Side-chain replacements in a minibinder against streptomycin 6-kinase

The surface covered by the binder combines a glycine-rich strand and loop, an acidic patch, and a helical stretch bearing aromatic and methionine side chains. It belongs to streptomycin 6-kinase from Propionibacteriales, or possibly one domain of it. The binder is a 74-residue protein with three helices.

Target sequence: MGPDGQRWLDDLPRLVGELEQAWGLDVEGRGLPGGSASWVGRARDADGRPRVLKIGMPGHDLDDEARVLGLAAGRGLVGLRAHDPGRNALLLDELGPSLEAAVLPVEEKLEHLAAALTLVWEIPASALTPPGPGEDKASTLTRLVLDTDTRLGHPTPPAVLDLALEYAARRVAAHDPDRCVVVHGDPHPANALSTAPAPGDDGLAYRLVDPDGFLADPAYDLGVVLREWTGRLGERPRERLEGWCTLLADRCRLDAQVVWEWAYLERVSTGLHVLDFGAERMGRRFLDSAATLLTGR

Starting binder: RFSKRYFYRLLKFLYYFMVTADLPNEFNDDLAGIASQLFSLFQEIFRAAVNGRSPEEIKEAVRRFDDLMDEFEE

A model of the two together, with the target as the first chain:
Amino acid sequence: MGPDGQRWLDDLPRLVGELEQAWGLDVEGRGLPGGSASWVGRARDADGRPRVLKIGMPGHDLDDEARVLGLAAGRGLVGLRAHDPGRNALLLDELGPSLEAAVLPVEEKLEHLAAALTLVWEIPASALTPPGPGEDKASTLTRLVLDTDTRLGHPTPPAVLDLALEYAARRVAAHDPDRCVVVHGDPHPANALSTAPAPGDDGLAYRLVDPDGFLADPAYDLGVVLREWTGRLGERPRERLEGWCTLLADRCRLDAQVVWEWAYLERVSTGLHVLDFGAERMGRRFLDSAATLLTGR
Amino acid sequence: RFSKRYFYRLLKFLYYFMVTADLPNEFNDDLAGIASQLFSLFQEIFRAAVNGRSPEEIKEAVRRFDDLMDEFEE
């Protein structure tokens, strides 16, 4: 049991009250745990403008996220209004419904994600500390795949594992710190929120939230985008996913093969990670999908 | 050994699965019950991760979440 975590949960109402006073907010209801290891609450500021209050859990500092959001200045990402490092809190613009909820063709959703991501990749790389030796994303995913597959008794079909590791080796060999950018790290449609009724200053209809915020190959973000959509691949999953890969790579002027390699590696590593946490059916779906990509069209 | 980074990744995936499961805005009584149970389990897993509960305790809650997601998809 973590005594810092227990105290944080008990202190949340007090922390919210202190932030309401400090920032002139009226926070709605109780708020909710979010997918970013944070408590999230809707609020109104003193001018009546809609805001989101975000408080990170112990051990999950929001300092890097705040730096990334601040340097983005609302381009590609949600606007940051305030940051209290001592309370581990962010004040953000409130945006509209998610791209996930939108009734749009998959290809249109991919275009919105690509548009936001190309702006995120323009954030100065000096915003973040480069990874140390062997701590680049591809090396990290290599270790995750090998260690997790072994610990779980080799649940990954050999052909799937071999291909994921081949792609990982290519991405390790290609790692170039001078070509890394600030990536989002988790750009799925539920992390893209509408700017309606009017586009923001960046012209986007959707902005991203919850950046993981690390330095990597921009193609990695497109690989994460392509990890999704397993239920939309239909009868020819490889052909379908390759078409989406080409669409994203062309839109972002990146190498489609590199995007594909990241996407495959991310799909396999995600499946193993989810298995490891006990969500066997959800994790198996990623690995089974990866197997269909070896032979399906 | 679970690191805090592994718990953060777990929470991100569970939240993602929960918000992207095709949950209708209106439910019949059975679906509303499942959606409510999924949300409660996510909150339980979140609290367990924040409090540093054992991996076995967290995995049991994750298995229940996984089972309910499978039931919902039927």
């Amino acid at each position: 049991m973590g005594p810092d975590g227990q105290r944080w949960l008990d202190d949340l109402p007090r922390l919210v009250g202190e932030l309401e006073q400090a920032w002139g907010l009226d926070v709605e209801g109780r708020g909710l745990p979010g997918g970013s290891a944070s408590w999230v609450g809707r609020a109104r500021d003193a001018d009546g403008r809609p805001r989101v209050l975000k408080i990170g859990m112990p051990g999950h500092d929001l300092d890097d996220e705040a730096r990334v959001l601040g340097l983005a200045a609302g381009r590609g990402l949600v606007g940051l209004r305030a940051h209290d490092p001592g309370r581990n809190a962010l004040l953000l613009d409130e945006l509209g419904p998610s791209l996930e909820a939108a009734v749009l063709p998959v290809e249109e959703k991919l275009e919105h994600l690509a548009a936001a991501l190309t702006l995120v990749w323009e954030i100065p790389a000096s915003a973040l500390t480069p990874p140390g030796p062997g701590e680049d994303k591809a090396s990290t995913l290599t270790r995750l795949v090998l260690d997790t597959d072994t610990r779980l008794g080799h649940p990954t079909p050999p052909a799937v594992l071999d291909l994921a590791l081949e792609y990982a080796a290519r991405r390790v060999a290609a790692h170039d710190p001078d070509r890394c950018v600030v990536v989002h790290g988790d750009p799925h449609p539920a992390n893209a929120l509408s700017t309606a009724p009017a586009p923001g200053d960046d012209g986007l209809a959707y902005r991203l939230v919850d950046p993981d915020g690390f330095l990597a190959d921009p193609a990695y973000d497109l690989g994460v985008v392509l990890r999704e959509w397993t239920g939309r691949l239909g009868e020819r999953p490889r052909e379908r996913l390759e078409g989406w890969c080409t669409l994203l790579a062309d839109r972002c002027r990146l190498d489609a093969q590199v995007v594909w390699e990241w996407a495959y590696l991310e799909r396999v590593s995600t499946g193993l990670h989810v298995l490891d946490f006990g969500a066997e059916r959800m994790g198996r779906r990623f690995l089974d999908s990866a197997a269909t990509l070896l032979t399906g069209r | 050994r679970f690191s805090k980074r592994y718990f953060y990744r777990l929470l991100k995936f569970l939240y993602y699965f929960m918000v992207t499961a095709d949950l209708p805005n209106e439910f019949n009584d059975d679906l509303a019950g499942i959606a409510s149970q999924l949300f409660s389990l996510f909150q339980e897993i979140f609290r367990a991760a924040v409090n540093g509960r054992s991996p076995e305790e967290i995995k049991e809650a994750v298995r229940r979440f996984d089972d309910l997601m499978d039931e919902f998809e039927e």

All structures and effects on binding described here come from computation, not experiment. Each trial makes its replacements in the best design so far and is compared with that design.

The first trial makes p.Thr20Asn/p.Phe39Ala/p.Lys59Ile, which is predicted to make the binder stick less tightly. In the starting binder, Thr20 rests on target Glu100, Phe39 covers target Leu32, and Lys59 hydrogen-bonds to the backbone of target Asp276. The variant cannot be placed reliably, but alanine offers less nonpolar surface and isoleucine cannot donate that bond. The starting design stays.

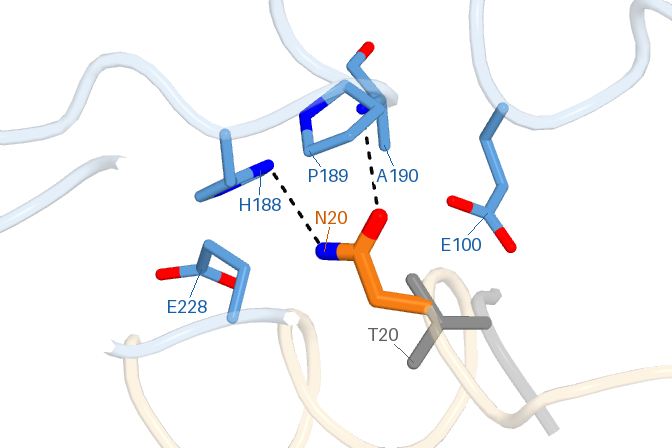
The p.Thr20Asn site near target Glu100, His188 and Glu228, with the old side chain gray, the new one orange and target residues blue. Each close-up shows one of several predicted models, with close polar atoms joined by dashes; the text follows the consensus of the predictions, so the two can differ.

With p.Tyr8Val/p.Asn51Leu, the target is expected to find the binder a tighter partner. In the first helix, Val8 keeps the tyrosine's contacts with target Ala37 and His60 but gives up Met57, Gly59 and a hydrogen bond to the Pro58 backbone. In the second, Leu51 trades a hydrogen bond to the backbone of target Gln6 for packing against both Gln6 and Leu9. Nonpolar fit may outweigh the lost bonds, along with binder Lys12's lost salt bridge to target Asp186. Both replacements are carried forward.

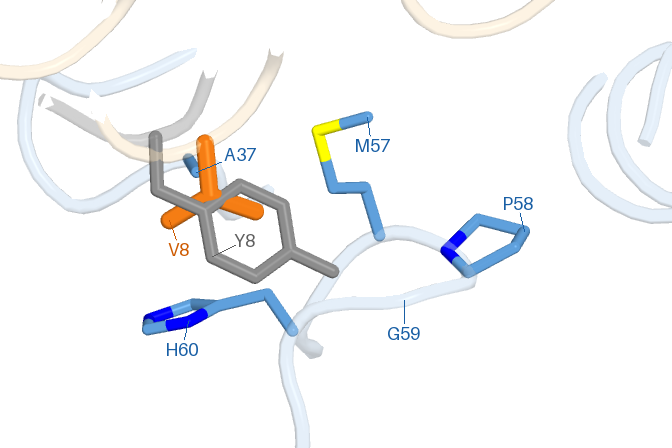
The p.Tyr8Val site beside target Ala37 and Met57 to His60.

Introducing p.Val62Trp/p.Arg63Thr sharply lowers the predicted affinity. In the binder's third helix, Val62 sits against target Phe277, Gly278 and Ala279, while Arg63 only grazes Gly278. No dependable pose emerges, and one possibility is that tryptophan is too bulky so near the target backbone. The pair is discarded.

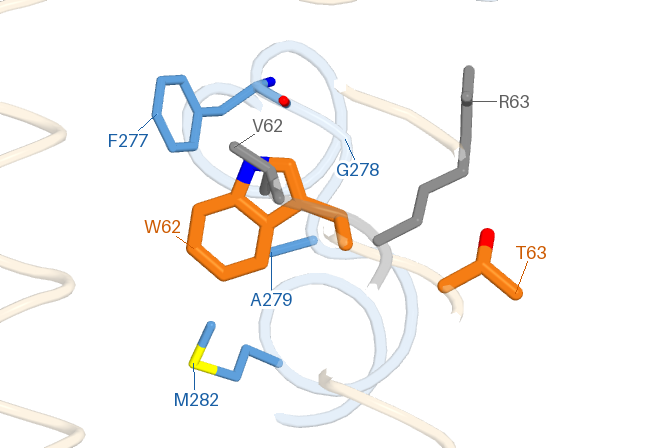
The p.Val62Trp/p.Arg63Thr sites by target Phe277, Gly278 and Ala279.

The pair p.Phe46Leu/p.Asp66Ile seems, in the model, to hurt binding severely. Binder Phe46 lies across target Trp8, Pro33, Ala37 and Ser38, and binder Asp66 hydrogen-bonds to the backbone of target Glu280, Arg281 and Met282. The variant's position is uncertain, but leucine lacks the broad ring and isoleucine cannot accept those bonds. Neither is kept.

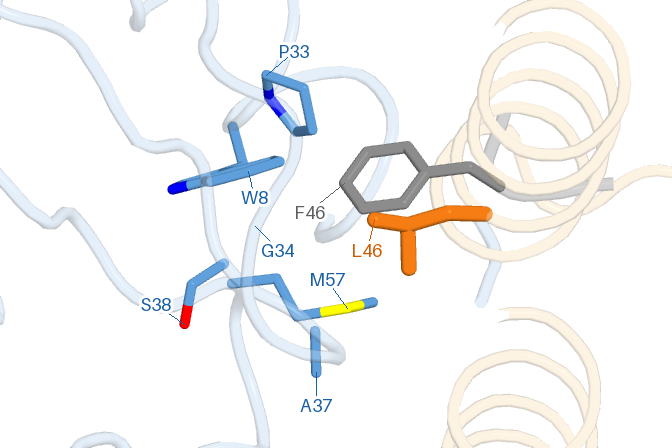
The p.Phe46Leu site among target Trp8, Pro33, Ala37 and Ser38.

The affinity of the p.Asn25Arg/p.Leu51Phe/p.Glu73Arg variant is estimated to be lower than that of the best design so far. Binder position 25 makes no lasting contact either way, and Phe51 touches the same target residues as leucine. Binder Glu73, however, forms a salt bridge with target Arg285, where arginine puts two positive charges together. Repulsion is a plausible cause, and the variant is dropped.

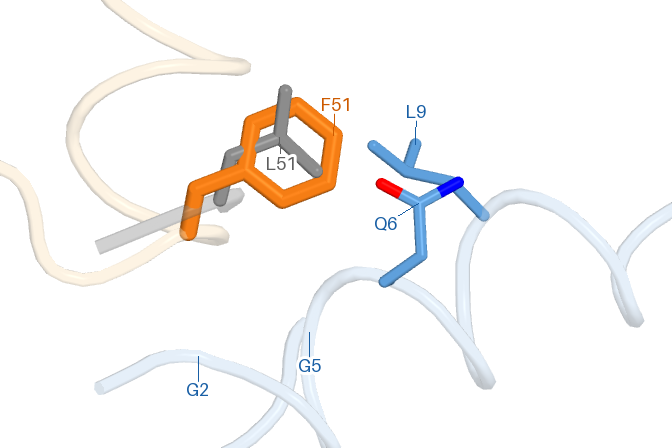
The p.Leu51Phe site next to target Gln6 and Leu9.

Put simply, p.Arg9Asn/p.Phe13Leu/p.Phe46Thr is predicted to make the binder hold on far less tightly. Binder Arg9 leans on target His273, Phe13 on target Thr270 and Phe277, and Phe46 on the patch around target Trp8. All three side chains shrink, perhaps removing too much packing at once, although there is no trustworthy pose to confirm this. The set is rejected.

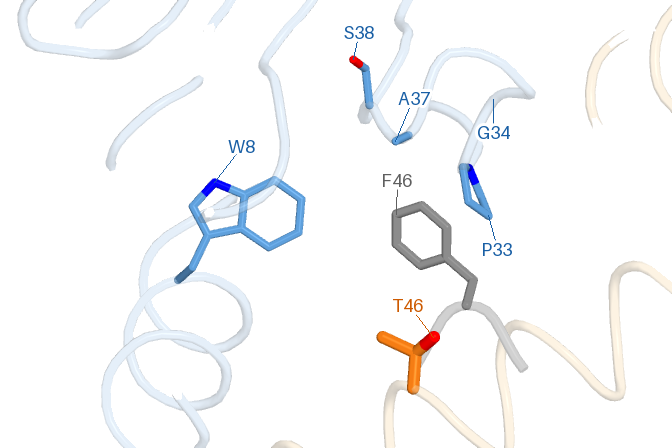
The p.Phe46Thr variant laid onto the earlier pose, near target Trp8 and Pro33.

If p.Phe2Tyr alone is engineered into the binder, the target should find it an essentially unchanged partner in the model. Neither ring, at the binder's N-terminus, touches the target steadily, so the added hydroxyl has no partner there. Binder Lys4 loses contact with target Met1 at no evident cost. Phe2 stays.

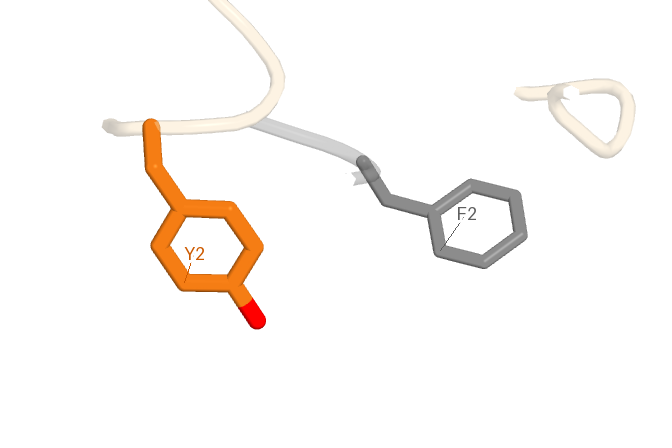
The p.Phe2Tyr site, with the old binder laid onto the new pose and no target residue close enough to draw.

Introducing p.Leu10Ile/p.Tyr15Lys/p.Gln43Asp leaves the predicted affinity about where it was. Binder Ile10 packs against target Phe277 as leucine does. Lys15 gives up most of the tyrosine's cover of target Gly34 and Gly35, and Asp43 loses target Pro33. These contacts may matter little, or be offset as binder Phe13 reaches target Val274 and binder Met69 reaches target Met282. Nothing is carried forward.

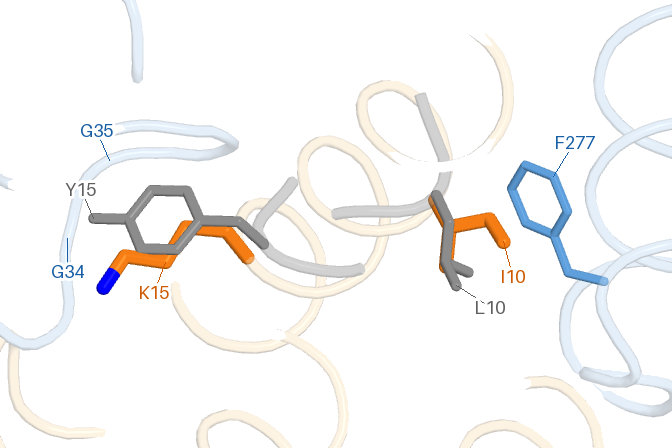
The p.Tyr15Lys and p.Leu10Ile sites with target Gly34, Gly35 and Phe277.

The combination p.Tyr6Arg/p.Tyr16Trp/p.Phe46Tyr appears, by computation, to hurt binding. Binder Tyr6 rests on target Phe277, and binder Tyr16 packs on target His188 and hydrogen-bonds to Glu228. Tryptophan lacks that hydroxyl, while Tyr46 would bring one to a largely nonpolar patch. With no well-defined pose, these explanations remain conjecture. The variant is set aside.

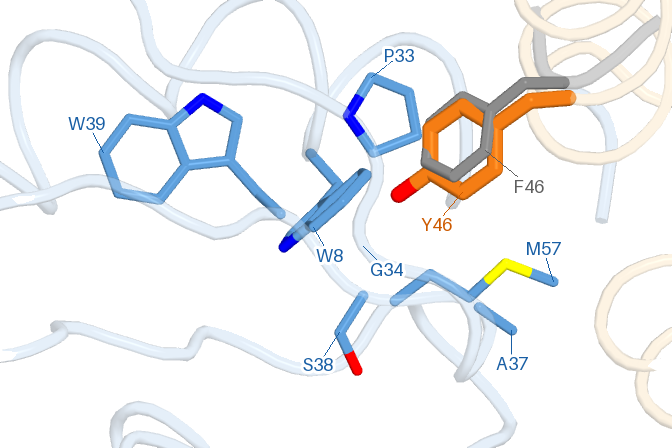
The p.Phe46Tyr site near target Trp8, Pro33 and Met57.

For p.Lys4Glu/p.Leu10Met/p.Lys12Tyr, the estimated affinity is far below that of the best design so far. Binder Lys4 touches target Met1 and Gly59, Leu10 touches target Phe277, and Lys12 forms a salt bridge with target Asp212. The variant finds no convincing placement. Removing two positive charges, one of them at the acidic patch, may be responsible. All three replacements are dropped.

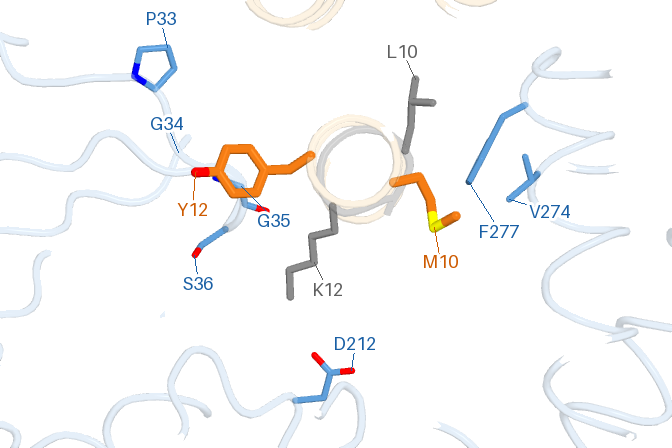
The p.Lys12Tyr and p.Leu10Met sites laid onto the earlier pose, with target Ser36, Asp212 and Phe277.

The set p.Phe2Tyr/p.Arg9Trp/p.Phe13Ile is predicted to make the binder stick more tightly. Where arginine meets only target His273, Trp9 also reaches Leu141, Leu144 and Ser269. Binder Ile13 keeps target Thr270 and exchanges Phe277 for Val274. Binder Tyr2 now packs on target Phe277 and hydrogen-bonds to Asp276. Since this tyrosine made no difference alone, the gain probably needs one or both of the other replacements, perhaps through the indole's broad nonpolar face. All three are adopted.

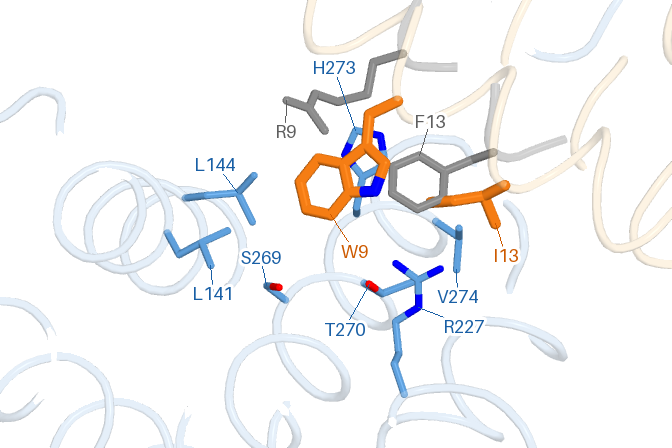
The p.Arg9Trp/p.Phe13Ile sites with target Leu141, Leu144, Thr270, His273 and Val274.

Given p.Tyr6Ser, the target is expected to find the binder a tighter partner. Serine keeps a backbone hydrogen bond to target His273 and contact with Phe277, but loses the tyrosine's packing on Leu144, His273 and Asp276 and its hydrogen bond to Asp276. Meanwhile, binder Tyr2 bonds to the backbone of target Asp276, and binder Trp9 gains target Thr270 while leaving Leu141. The smaller residue may let its aromatic neighbours settle better. Ser6 is kept.

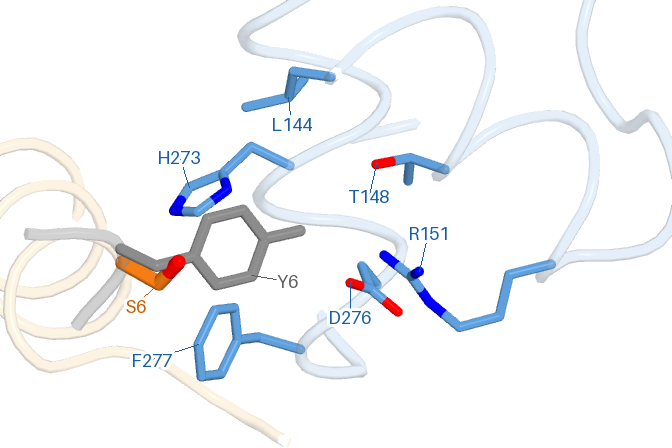
The p.Tyr6Ser site beside target Leu144, His273, Asp276 and Phe277.

Introducing p.Phe7Leu/p.Phe27Arg/p.Gln43Asn raises the predicted affinity. Binder Leu7 mostly withdraws from target Phe277, loop position 27 stays clear of the target, and Asn43 touches target Pro33 as glutamine does. These contacts do not explain the gain. It may be indirect, since binder Trp9 shifts from target Leu144 and Ser269 onto Val274 and Phe277. The three replacements are carried forward.

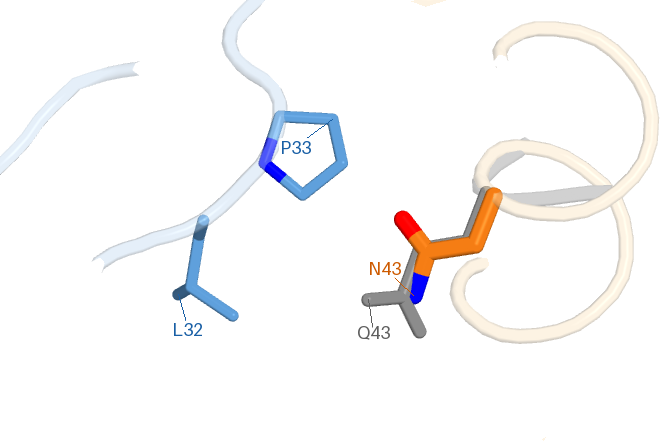
The p.Gln43Asn site next to target Leu32 and Pro33.

The combination p.Phe42Tyr/p.Phe46Tyr/p.Asp66Asn seems, in the model, to hurt binding greatly. Binder Tyr42 exchanges packing on target Pro33 and Gly34 for a hydrogen bond to the Gly34 backbone, and Tyr46 loses target Ser38 and Met57. Binder Asn66 still bonds to the backbone of target Arg281 and Met282, but not Glu280, and binder Asp67 loses its salt bridge to Arg281. Phenylalanine probably fits the first two sites better, and a charged carboxylate the backbone amides, though their shares cannot be separated. The variant is discarded.

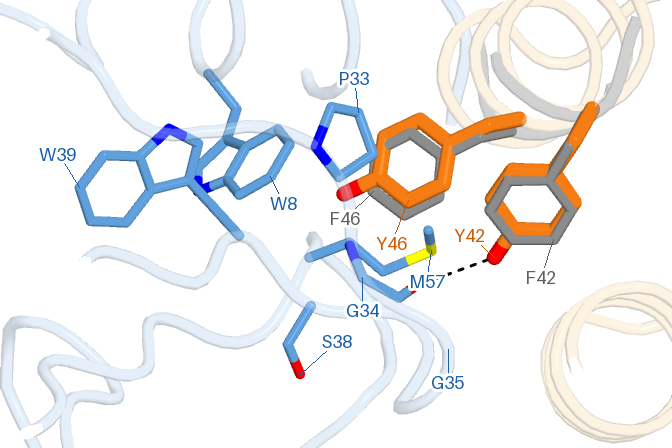
The p.Phe46Tyr and p.Phe42Tyr sites near target Trp8, Pro33, Gly34 and Met57.

The best design overall carries p.Phe2Tyr/p.Tyr6Ser/p.Phe7Leu/p.Tyr8Val/p.Arg9Trp/p.Phe13Ile/p.Phe27Arg/p.Gln43Asn/p.Asn51Leu. Its interface is modelled with confidence, and it is predicted to bind far better than the start.

Final binder: RYSKRSLVWLLKILYYFMVTADLPNERNDDLAGIASQLFSLFNEIFRAAVLGRSPEEIKEAVRRFDDLMDEFEE

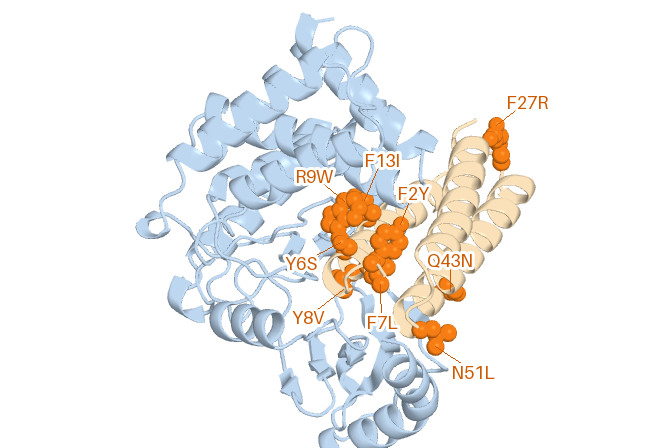
The final complex, with the target pale blue, the binder pale orange and side chains that differ from the start as orange spheres.

Against the target stretch from Thr270 to Phe277, the predictions favor aromatic binder residues at positions 2 and 9, a small one at 6 and compact aliphatic ones at 10 and 62. Around target Trp8, Leu9, Pro33 and Ala37, they favor phenylalanine at binder positions 42 and 46 and aliphatic side chains at 8, 50 and 51. The favored polar anchors are binder Lys12 at target Asp210 and Asp212, binder Tyr16 at target Glu100, and binder Asp66 at the target backbone from Glu280 to Met282, with binder Asp67 and Asp70 pairing with target Arg281. Because most replacements were made in groups, these preferences are largely inferences. The predictions argue against replacing binder Phe46 or Asp66, adding bulk at 62, removing the charge at 12, or setting a positive charge opposite target Arg285.